# Reshaping a minibinder against a Bacillus thiol peroxidase

The binder covered a surface of a Bacillus thiol peroxidase built mostly from loops, with a stretch of strand near the N-terminus along one edge. Exposed leucines, isoleucines and valines lay there among polar side chains and accessible backbone groups.

Target sequence: MNSVMILGNTVELIGDKVTVGQQAPFFELVTKDLIKVNLNYYKNSIKLISVIPSINIDVCAKQTCYFNQHTSNLKNVNLITISTDLPFAQKSWCTLNNLDELVMLSDYRNLSFGQAYGVILKKIHVLTRSIFVIDSNDKVVYVEYVNELTKHPNYEAALQAVNSAR

Starting binder, 65 residues in three helices: NKEEEEKSKELIALLKKAMEKGPSEEAKKKAQEVLDEASKEAGKKLEFSDLTLEDLIKVFKKLIQ

Predicted starting complex, target first:
């Protein structure tokens, strides 16, 4: 049974846990402009997947901004932020923060990503804080399920994995 | 389904408040009392995932006090 802590309390995770070395599970998500995209859209690039419970939560916003600042100058690296926020809410947040070019994808319809990556918080139906790095051959090279939802991910380890990925 | 959707939105809002401020030790204790009462009624120790949406909302309301 996979679980995470929320303020010291155990919450079960729904879906299939991802491990380093496996092929990246397929997903289908929706852009801020209501366009469907899937994993194949990002083929041949290094993908830093930043998963957050909601963009309206301060830690989640900081996580998003931190990764954006540290990846924007990297060639062949796609930062992909995923949440269950409605696409309109994601777009509004990005416009307010002058980040309209930020890739933020929504899993709101059917939790395709949440199921495939084992990040659904049972009963709450938002995604737990997690980080995945997928290399240009769509192999998973970094996985972090953040142990306590309220804490920041290991930014240094995630960025090390991005810089080492091929 | 609409009632459940509204409870889920309320829960997310409470989660946001709880994450922005760490709960006090007193708030954690009161939240634990809600979980303990639910566990006693169920006849076993419950985790957050075992609670109804209504009880989970009660727990988070205590956490933000």
């Amino acid at each position: 049974m996979n679980s995470v802590m929320i303020l010291g309390n155990t919450v079960e995770l729904i879906g299939d846990k991802v491990t380093v070395g496996q092929q990246a599970p397929f997903f289908e998500l929706v852009t801020k402009d209501l366009i469907k995209v899937n994993l194949n859209y990002y083929k041949n690039s290094i993908k830093l997947i930043s998963v957050i419970p909601s963009i309206n939560i301060d830690v989640c916003a900081k996580q998003t901004c931190y990764f954006n600042q540290h990846t924007s100058n990297l060639k062949n690296v796609n930062l992909i932020t995923i949440s269950t926020d409605l696409p309109f809410a994601q777009k509004s947040w990005c416009t307010l923060n002058n980040l309209d070019e930020l890739v933020m994808l929504s899993d709101y319809r059917n939790l395709s990503f949440g199921q495939a990556y084992g990040v659904i918080l049972k009963k709450i139906h938002v995604l737990t804080r997690s980080i995945f790095v997928i290399d240009s051959n769509d192999k998973v090279v970094y996985v972090e399920y953040v142990n306590e939802l309220t804490k920041h991910p290991n930014y240094e380890a995630a960025l090390q994995a991005v810089n080492s990925a091929r | 389904n609409k009632e459940e959707e509204e409870k889920s939105k309320e829960l997310i809002a409470l989660l946001k408040k709880a994450m922005e401020k760490g709960p006090s030790e007193e708030a954690k204790k009161k939240a634990q009392e809600v979980l303990d009462e639910a566990s006693k009624e169920a006849g076993k120790k419950l985790e957050f995932s075992d609670l109804t949406l209504e009880d989970l909302i009660k727990v988070f309301k205590k956490l933000i006090q």

All structures and outcomes here were computed, and none was measured in an assay.

At the start, the binder's first helix lay across the target loops carrying N56 and I57, I124 and V126, and L149 and T150. The loop between its second and third helices ran beside the target strand from N9 to E12 and reached target K123. Each round made one or more replacements in the reference, the best design up to that point, and was compared with it.

## Round 1: L35Y+F48H+S49V+L51W

Binder L35, in the second helix, grazed target N9. In the binder loop, F48 rested on target N9 and V11, S49 hydrogen-bonded to the backbone of target E12, and the main chain of S49 and L51 bonded to target K123. Replacing all four was predicted to be deleterious. No reliable pose emerged, and the loss could not be assigned to any one replacement.

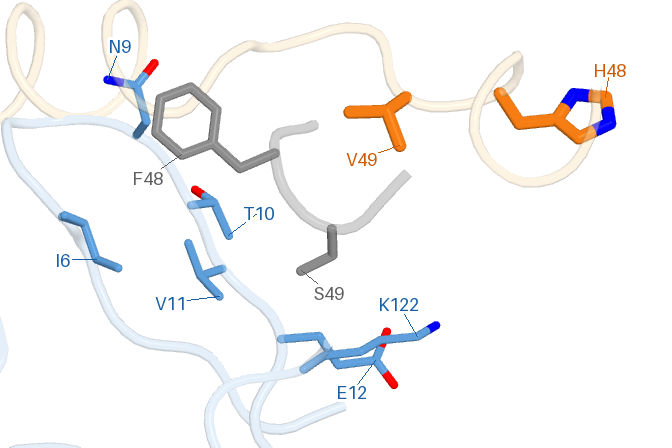
F48H and S49V laid onto the earlier pose near target N9, V11 and E12, with old side chains gray, new ones orange and target residues blue. In every panel, a dashed line is a polar contact in that particular model; the text counts only contacts that most of the models share.

## Round 2: S49L

Here only binder S49, with its bond to the backbone of target E12, was changed. The calculation disfavored the leucine and could not place the binder with confidence. A purely hydrocarbon side chain probably made a poor neighbor for the polar edge of the strand.

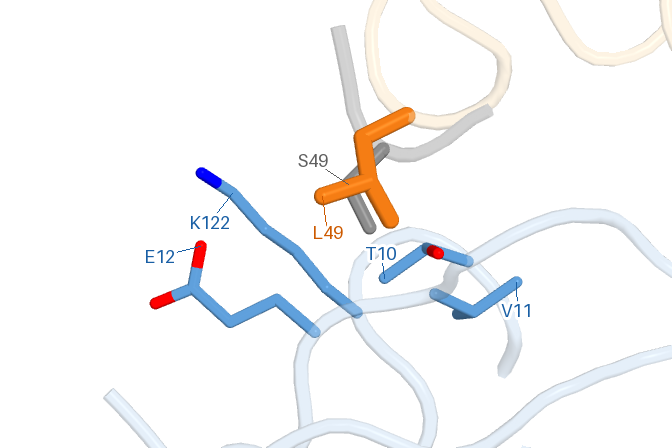
S49L beside target T10, V11, E12 and K122.

## Round 3: M19Q+S49E

Binder M19, in the first helix, lay against target I57, L149 and T150, while S49 met the backbone of target E12. Predicted binding was weaker, with no dependable pose. An amide in a largely nonpolar site or a long acid near the target's glutamate could have been responsible, but the two were not separated.

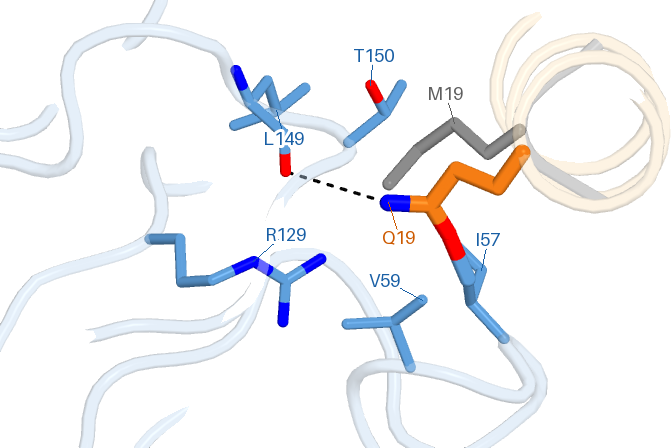
M19Q among target I57, L149 and T150.

## Round 4: L53E

Binder L53, in the third helix, only brushed target K123. Glutamate was predicted to be deleterious, and the pose became uncertain. Although an acid near a lysine might have formed a salt bridge, none could be established, and the slight original contact did not explain the loss.

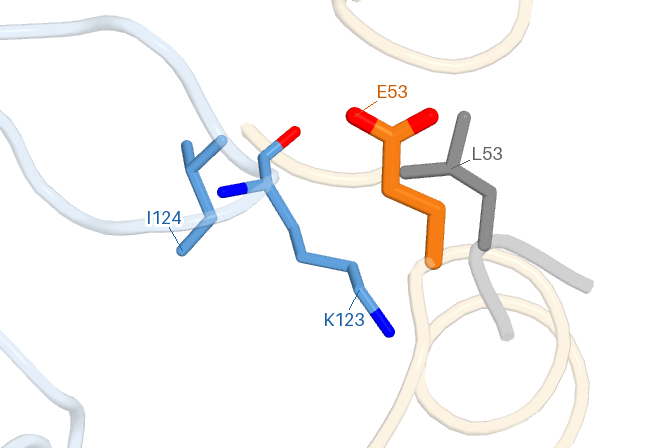
L53E laid onto the earlier pose beside target K123 and I124.

## Round 5: K16Y

Binder K16, in the first helix, lay along target N56 and I57 and hydrogen-bonded to the N56 backbone. The replacement was predicted to be neutral, so the reference kept its lysine. Tyrosine rested on target S54 and I57, and its ring packing may have offset the lost hydrogen bond.

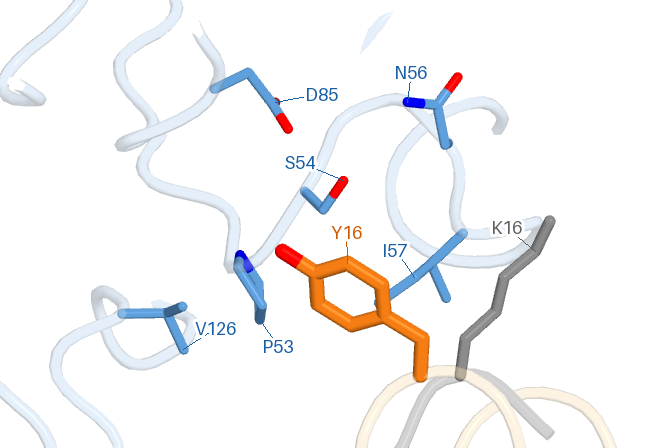
K16Y near target S54, N56 and I57.

## Round 6: L15Q

Binder L15, in the first helix, made glancing contact with target I6 and L149. With glutamine, predicted binding was weaker and no convincing complex formed. The position probably needed a nonpolar side chain, since these neighbors offered an amide little to bond with. The starting design remained the reference.

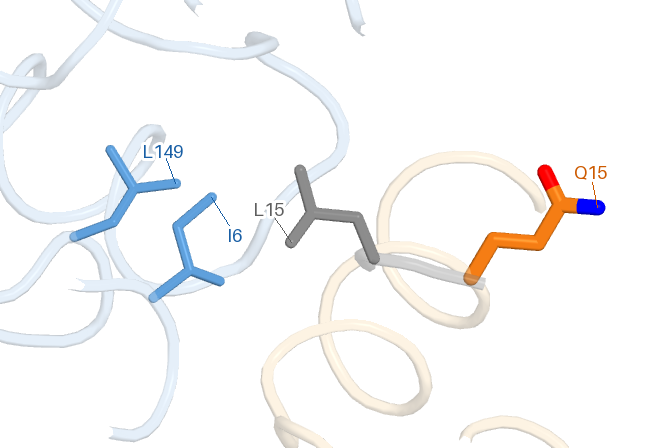
L15Q laid onto the earlier pose near target I6 and L149.

## Round 7: E20D+Q32L

Binder E20, in the first helix, just reached target N56, and Q32, in the second, just reached target N9. The pair was favored by the calculation and became the reference. L32 remained peripheral, whereas D20 lay against target D58 and hydrogen-bonded to its backbone. That bond may have outweighed the closeness of the two negative charges, although this round alone could not divide the credit.

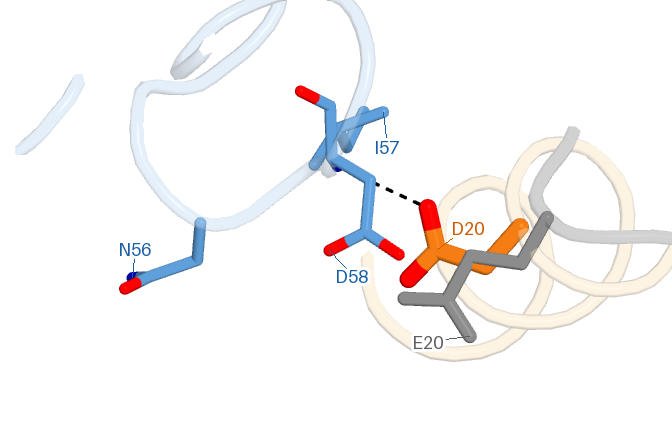
E20D beside target N56, I57 and D58.

## Round 8: L15I+M19K+P23A+L32Q

Binder L15 lightly touched target I6, I124, V126 and L149, and M19 sat on target I57, L149 and T150. P23, in the binder's first loop, rested on target L7, and L32 skimmed target N9. The combination was predicted to be deleterious and gave no trustworthy pose. A lysine in the nonpolar site at position 19 was one plausible cause among several.

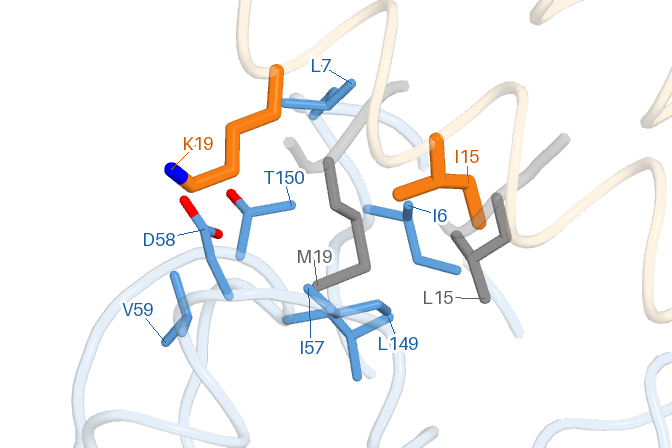
M19K and L15I near target I6, I57, L149 and T150.

## Round 9: D20E

This replacement lengthened binder D20, which was bonded to the backbone of target D58, by one methylene. Predicted binding was much weaker, and the pose could not be resolved. In this background the shorter acid apparently mattered, and L32 without it did not sustain the gain of round 7. The reference kept D20.

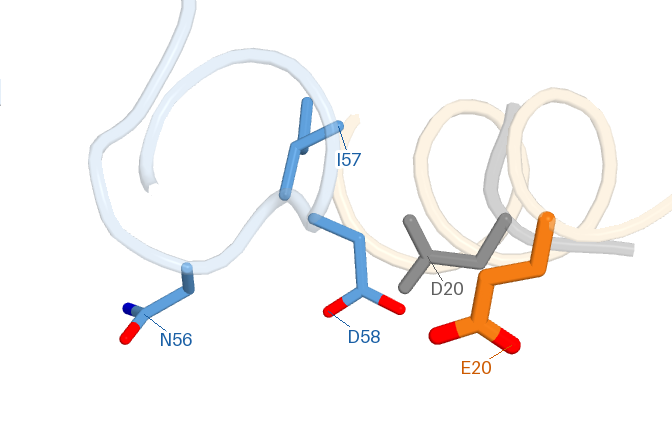
D20E near target N56, I57 and D58.

## Round 10: I12A

Binder I12, in the first helix, was in contact with target V126. Trimming it to alanine was predicted to be beneficial, and the variant became the reference. A12 scarcely met target I124 and V126, but binder S8 gained a hydrogen bond to the backbone of target K123, and L15 settled onto target I6 and I124. Binder S49 lost its bond to target E12 and its contact with K122. The smaller side chain probably let the helix seat itself better.

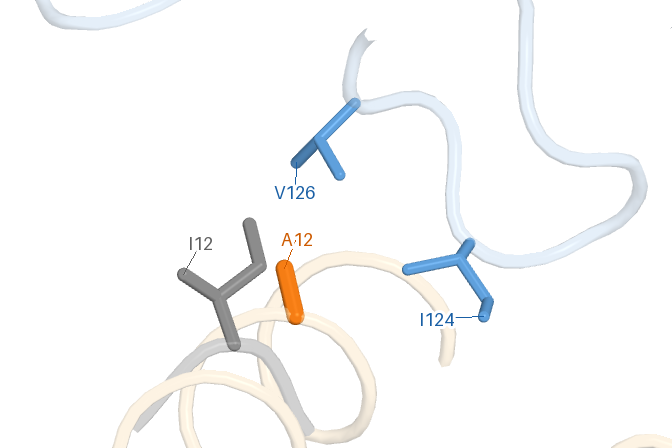
I12A facing target I124 and V126.

## Round 11: D20E

Binder D20, still bonded to the backbone of target D58, was again replaced, now with A12 present. The calculation favored the glutamate, which was carried forward. E20 only skirted target N56, I57 and D58. Binder F48 gained contact with target I6, while L15, K16 and S49 lost contact with target L149, I57 and V11, respectively.

The only sequence difference from round 9 was at position 12. Reseating the helix may have made the aspartate's bond dispensable, though the contacts did not clearly explain the gain.

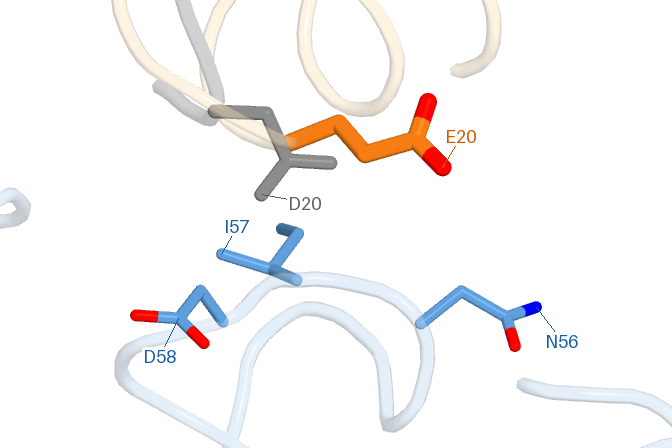
D20E alongside target N56, I57 and D58.

## Round 12: S8A

Binder S8, in the first helix, hydrogen-bonded to the backbone of target K123. Removing its hydroxyl was predicted to be strongly deleterious. Alanine made only faint contact with target K123, I124 and H125, and binder F48 came away from target I6. So large an effect from one oxygen suggested that the bond anchored this end of the helix.

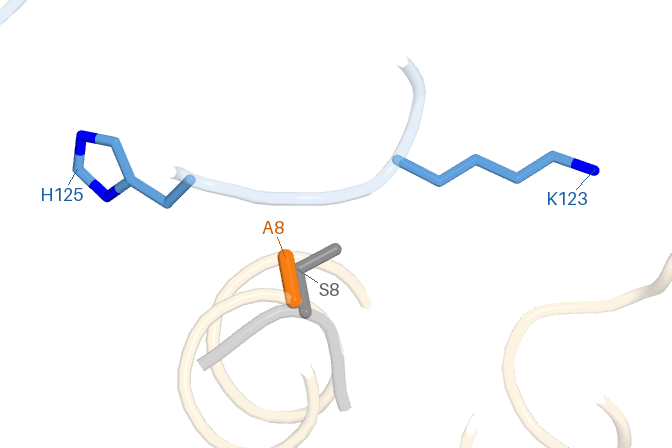
S8A beside target K123 and H125.

## Round 13: L15F+M19F+L35Q+S49D

Binder L15 lay on target I6 and I124, M19 lay on target I57, L149 and T150, and L35 grazed target N9. S49 touched target E12 and used its main chain to bond with the target's T10 backbone and K123. Predicted binding was stronger, and all four replacements entered the reference.

F15 spread across target L121, I124, V126 and L149, and F19 across target I6, L7, I57 and T150. Q35 hydrogen-bonded to target N9. D49 rested on target V11, kept the K123 bond and bonded to the E12 backbone despite the nearby like charge.

Elsewhere, binder S8 gained a bond to target H125, the F48 backbone bonded to target N9, and L56 met target K123. Binder E47 and F60 lost packing against target T10 and I124, respectively. Fuller nonpolar coverage and added hydrogen bonds could both have helped, but no replacement was isolated here.

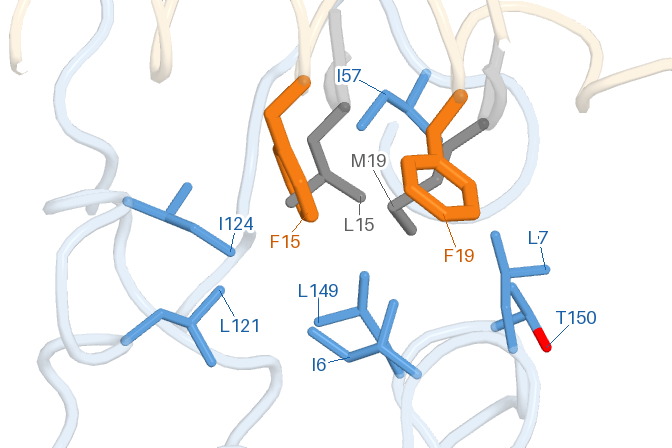
L15F and M19F among target I6, L7, I57, L121, I124, L149 and T150.

## Round 14: Q35T

Binder Q35 reached from the second helix to hydrogen-bond with target N9. Threonine was disfavored by the calculation. It hardly touched N9, and the bond from the binder's F48 backbone to that residue also disappeared, as did the contact of binder P23 with target L7. Like the original leucine, threonine probably lacked the polar reach to engage the asparagine.

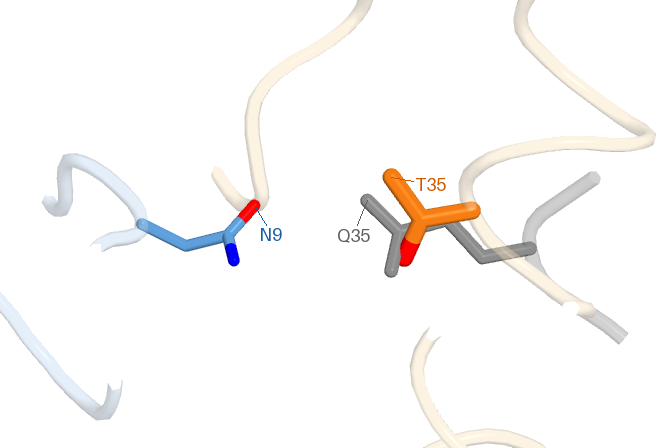
Q35T facing target N9.

## Round 15: F60Y

Binder F60, in the third helix, was in marginal contact with target I124. Adding a hydroxyl weakened predicted binding. Y60 merely brushed target I6 and I124. Binder K21 gained a salt bridge to target D58, but P23, E47 and F48 lost interactions with target L7, T10 and I6, respectively. The hydroxyl may have fitted poorly between nonpolar residues and shifted the binder.

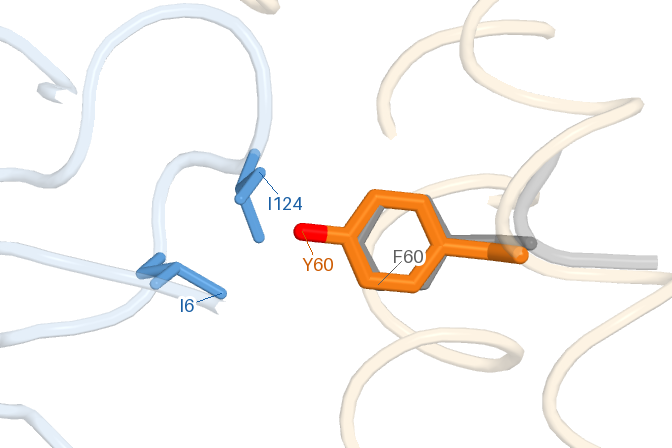
F60Y near target I6 and I124.

## Round 16: F19Y+P23L+K28M+L56W

Binder F19 covered target I6, L7, I57 and T150. P23 and the second helix's K28 both leaned on target L7, and L56, in the third helix, leaned on target K123. The calculation strongly disfavored the set and found no credible pose. Added bulk or loss of the loop proline might have contributed, but the cause remained unresolved.

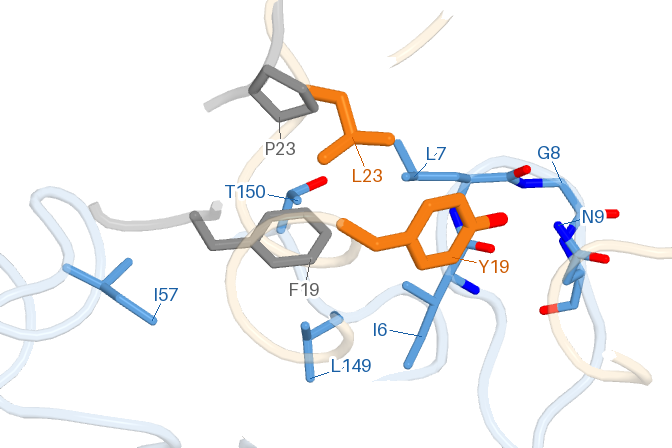
F19Y and P23L laid onto the earlier pose near target I6, L7, I57 and T150.

## Round 17: F15M+D49Q

Binder F15 contacted target L121, I124, V126 and L149, while D49 touched target V11 and bonded to the E12 backbone and to K123. The pair was predicted to be deleterious. M15 kept the same neighbors, and Q49 kept both bonds while adding packing and a backbone bond with target T10. However, binder S8 lost its bond to target H125, and L11 and P23 lost contact with target K123 and L7. Methionine may have supported the helix less firmly than a ring, though either replacement could have contributed.

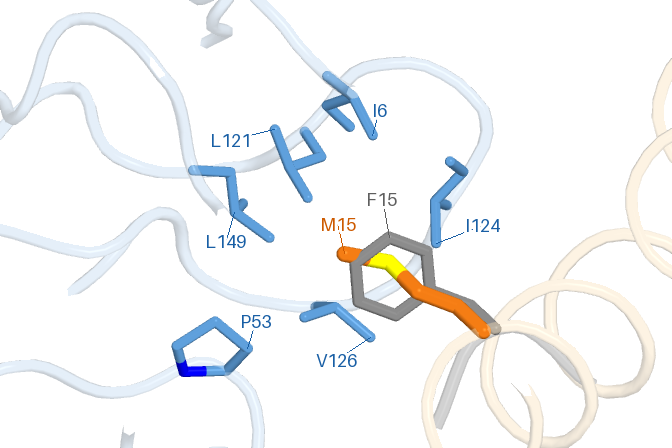
F15M among target L121, I124, V126 and L149.

## Round 18: F19M

Binder F19, spanning target I6, L7, I57 and T150, was returned to methionine. This was predicted to be neutral, and the reference kept F19. M19 packed only against target I57. Binder K16 gained a bond to the backbone of target T84, while S8 lost its bond to the K123 backbone. The ring was apparently not essential, and that serine bond seemed less critical in this background than round 12 had suggested.

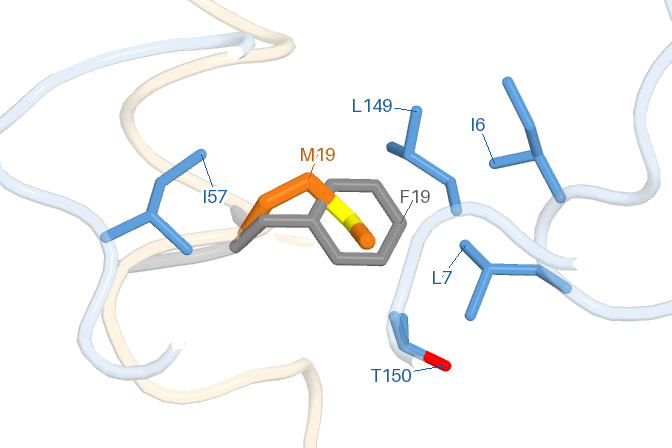
F19M near target I6, L7, I57, L149 and T150.

## Round 19: D49Q

Binder D49, beside target V11 and bonded to the E12 backbone and K123, was now replaced alone. Predicted binding was essentially unchanged, and D49 stayed. Q49 kept the main-chain bond to target K123 and traded the V11 and E12 contacts for packing and a backbone bond with T10. Binder S8, F15 and P23 lost interactions with target H125, L121 and L7, respectively. The negative charge thus seemed unnecessary, which pointed to F15M as the likelier cause of the loss in round 17.

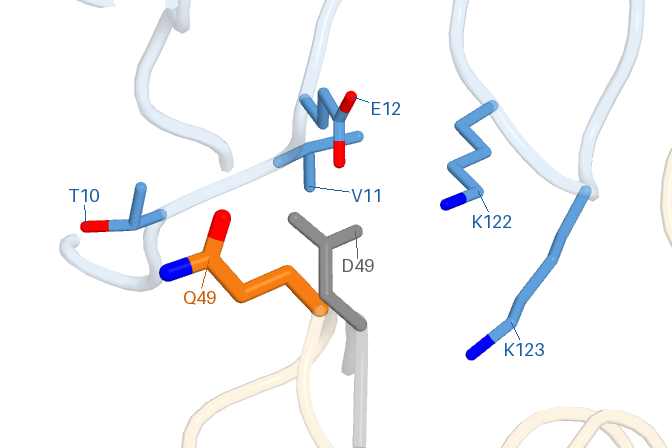
D49Q beside target T10, V11, E12 and K123.

## The final design

The best design was the reference from round 13, which differed from the start by I12A+L15F+M19F+Q32L+L35Q+S49D. Its predicted binding was much stronger than that of the starting design, and its interface was modelled with confidence.

Final sequence: NKEEEEKSKELAALFKKAFEKGPSEEAKKKALEVQDEASKEAGKKLEFDDLTLEDLIKVFKKLIQ

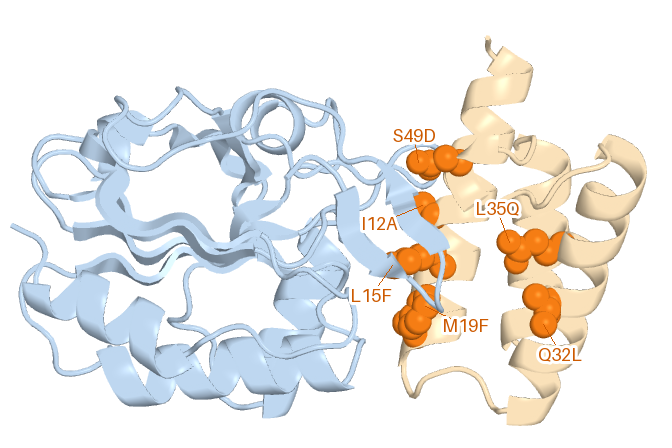
The final complex, with the target pale blue, the binder pale orange and side chains that differ from the start as orange spheres.

## What this target wants from a binder

The predictions favored a first helix that presented nonpolar side chains to the target's exposed hydrophobic residues. Phenylalanine at binder position 15 covered target L121, I124, V126 and L149, with binder L11 alongside on target K123 and I124. Position 19, facing target I57, accepted phenylalanine or methionine. Position 12 did better with alanine than isoleucine, apparently because it left the helix room to settle.

Around this core, the calculations favored well-placed polar groups: a serine hydroxyl at binder position 8 for the target's K123 backbone and H125, and a glutamine at 35 for target N9. The binder loop from E47 to L51 supplied further bonds to the target strand and K123, several through its main chain, and F48 packed against target I6, N9 and V11. Position 49 accommodated serine, aspartate or glutamine. Binder K16 ended up bonded to target T84 and D85, though tyrosine had been tolerated earlier. The preferred acid at position 20 depended on the background, with glutamate favored once A12 was present.

The single replacements to avoid, according to the predictions, were alanine at binder position 8, glutamine at 15, threonine at 35, leucine at 49, glutamate at 53 and tyrosine at 60. Polar or charged residues at 19 appeared only in disfavored combinations, so the case against them was less certain.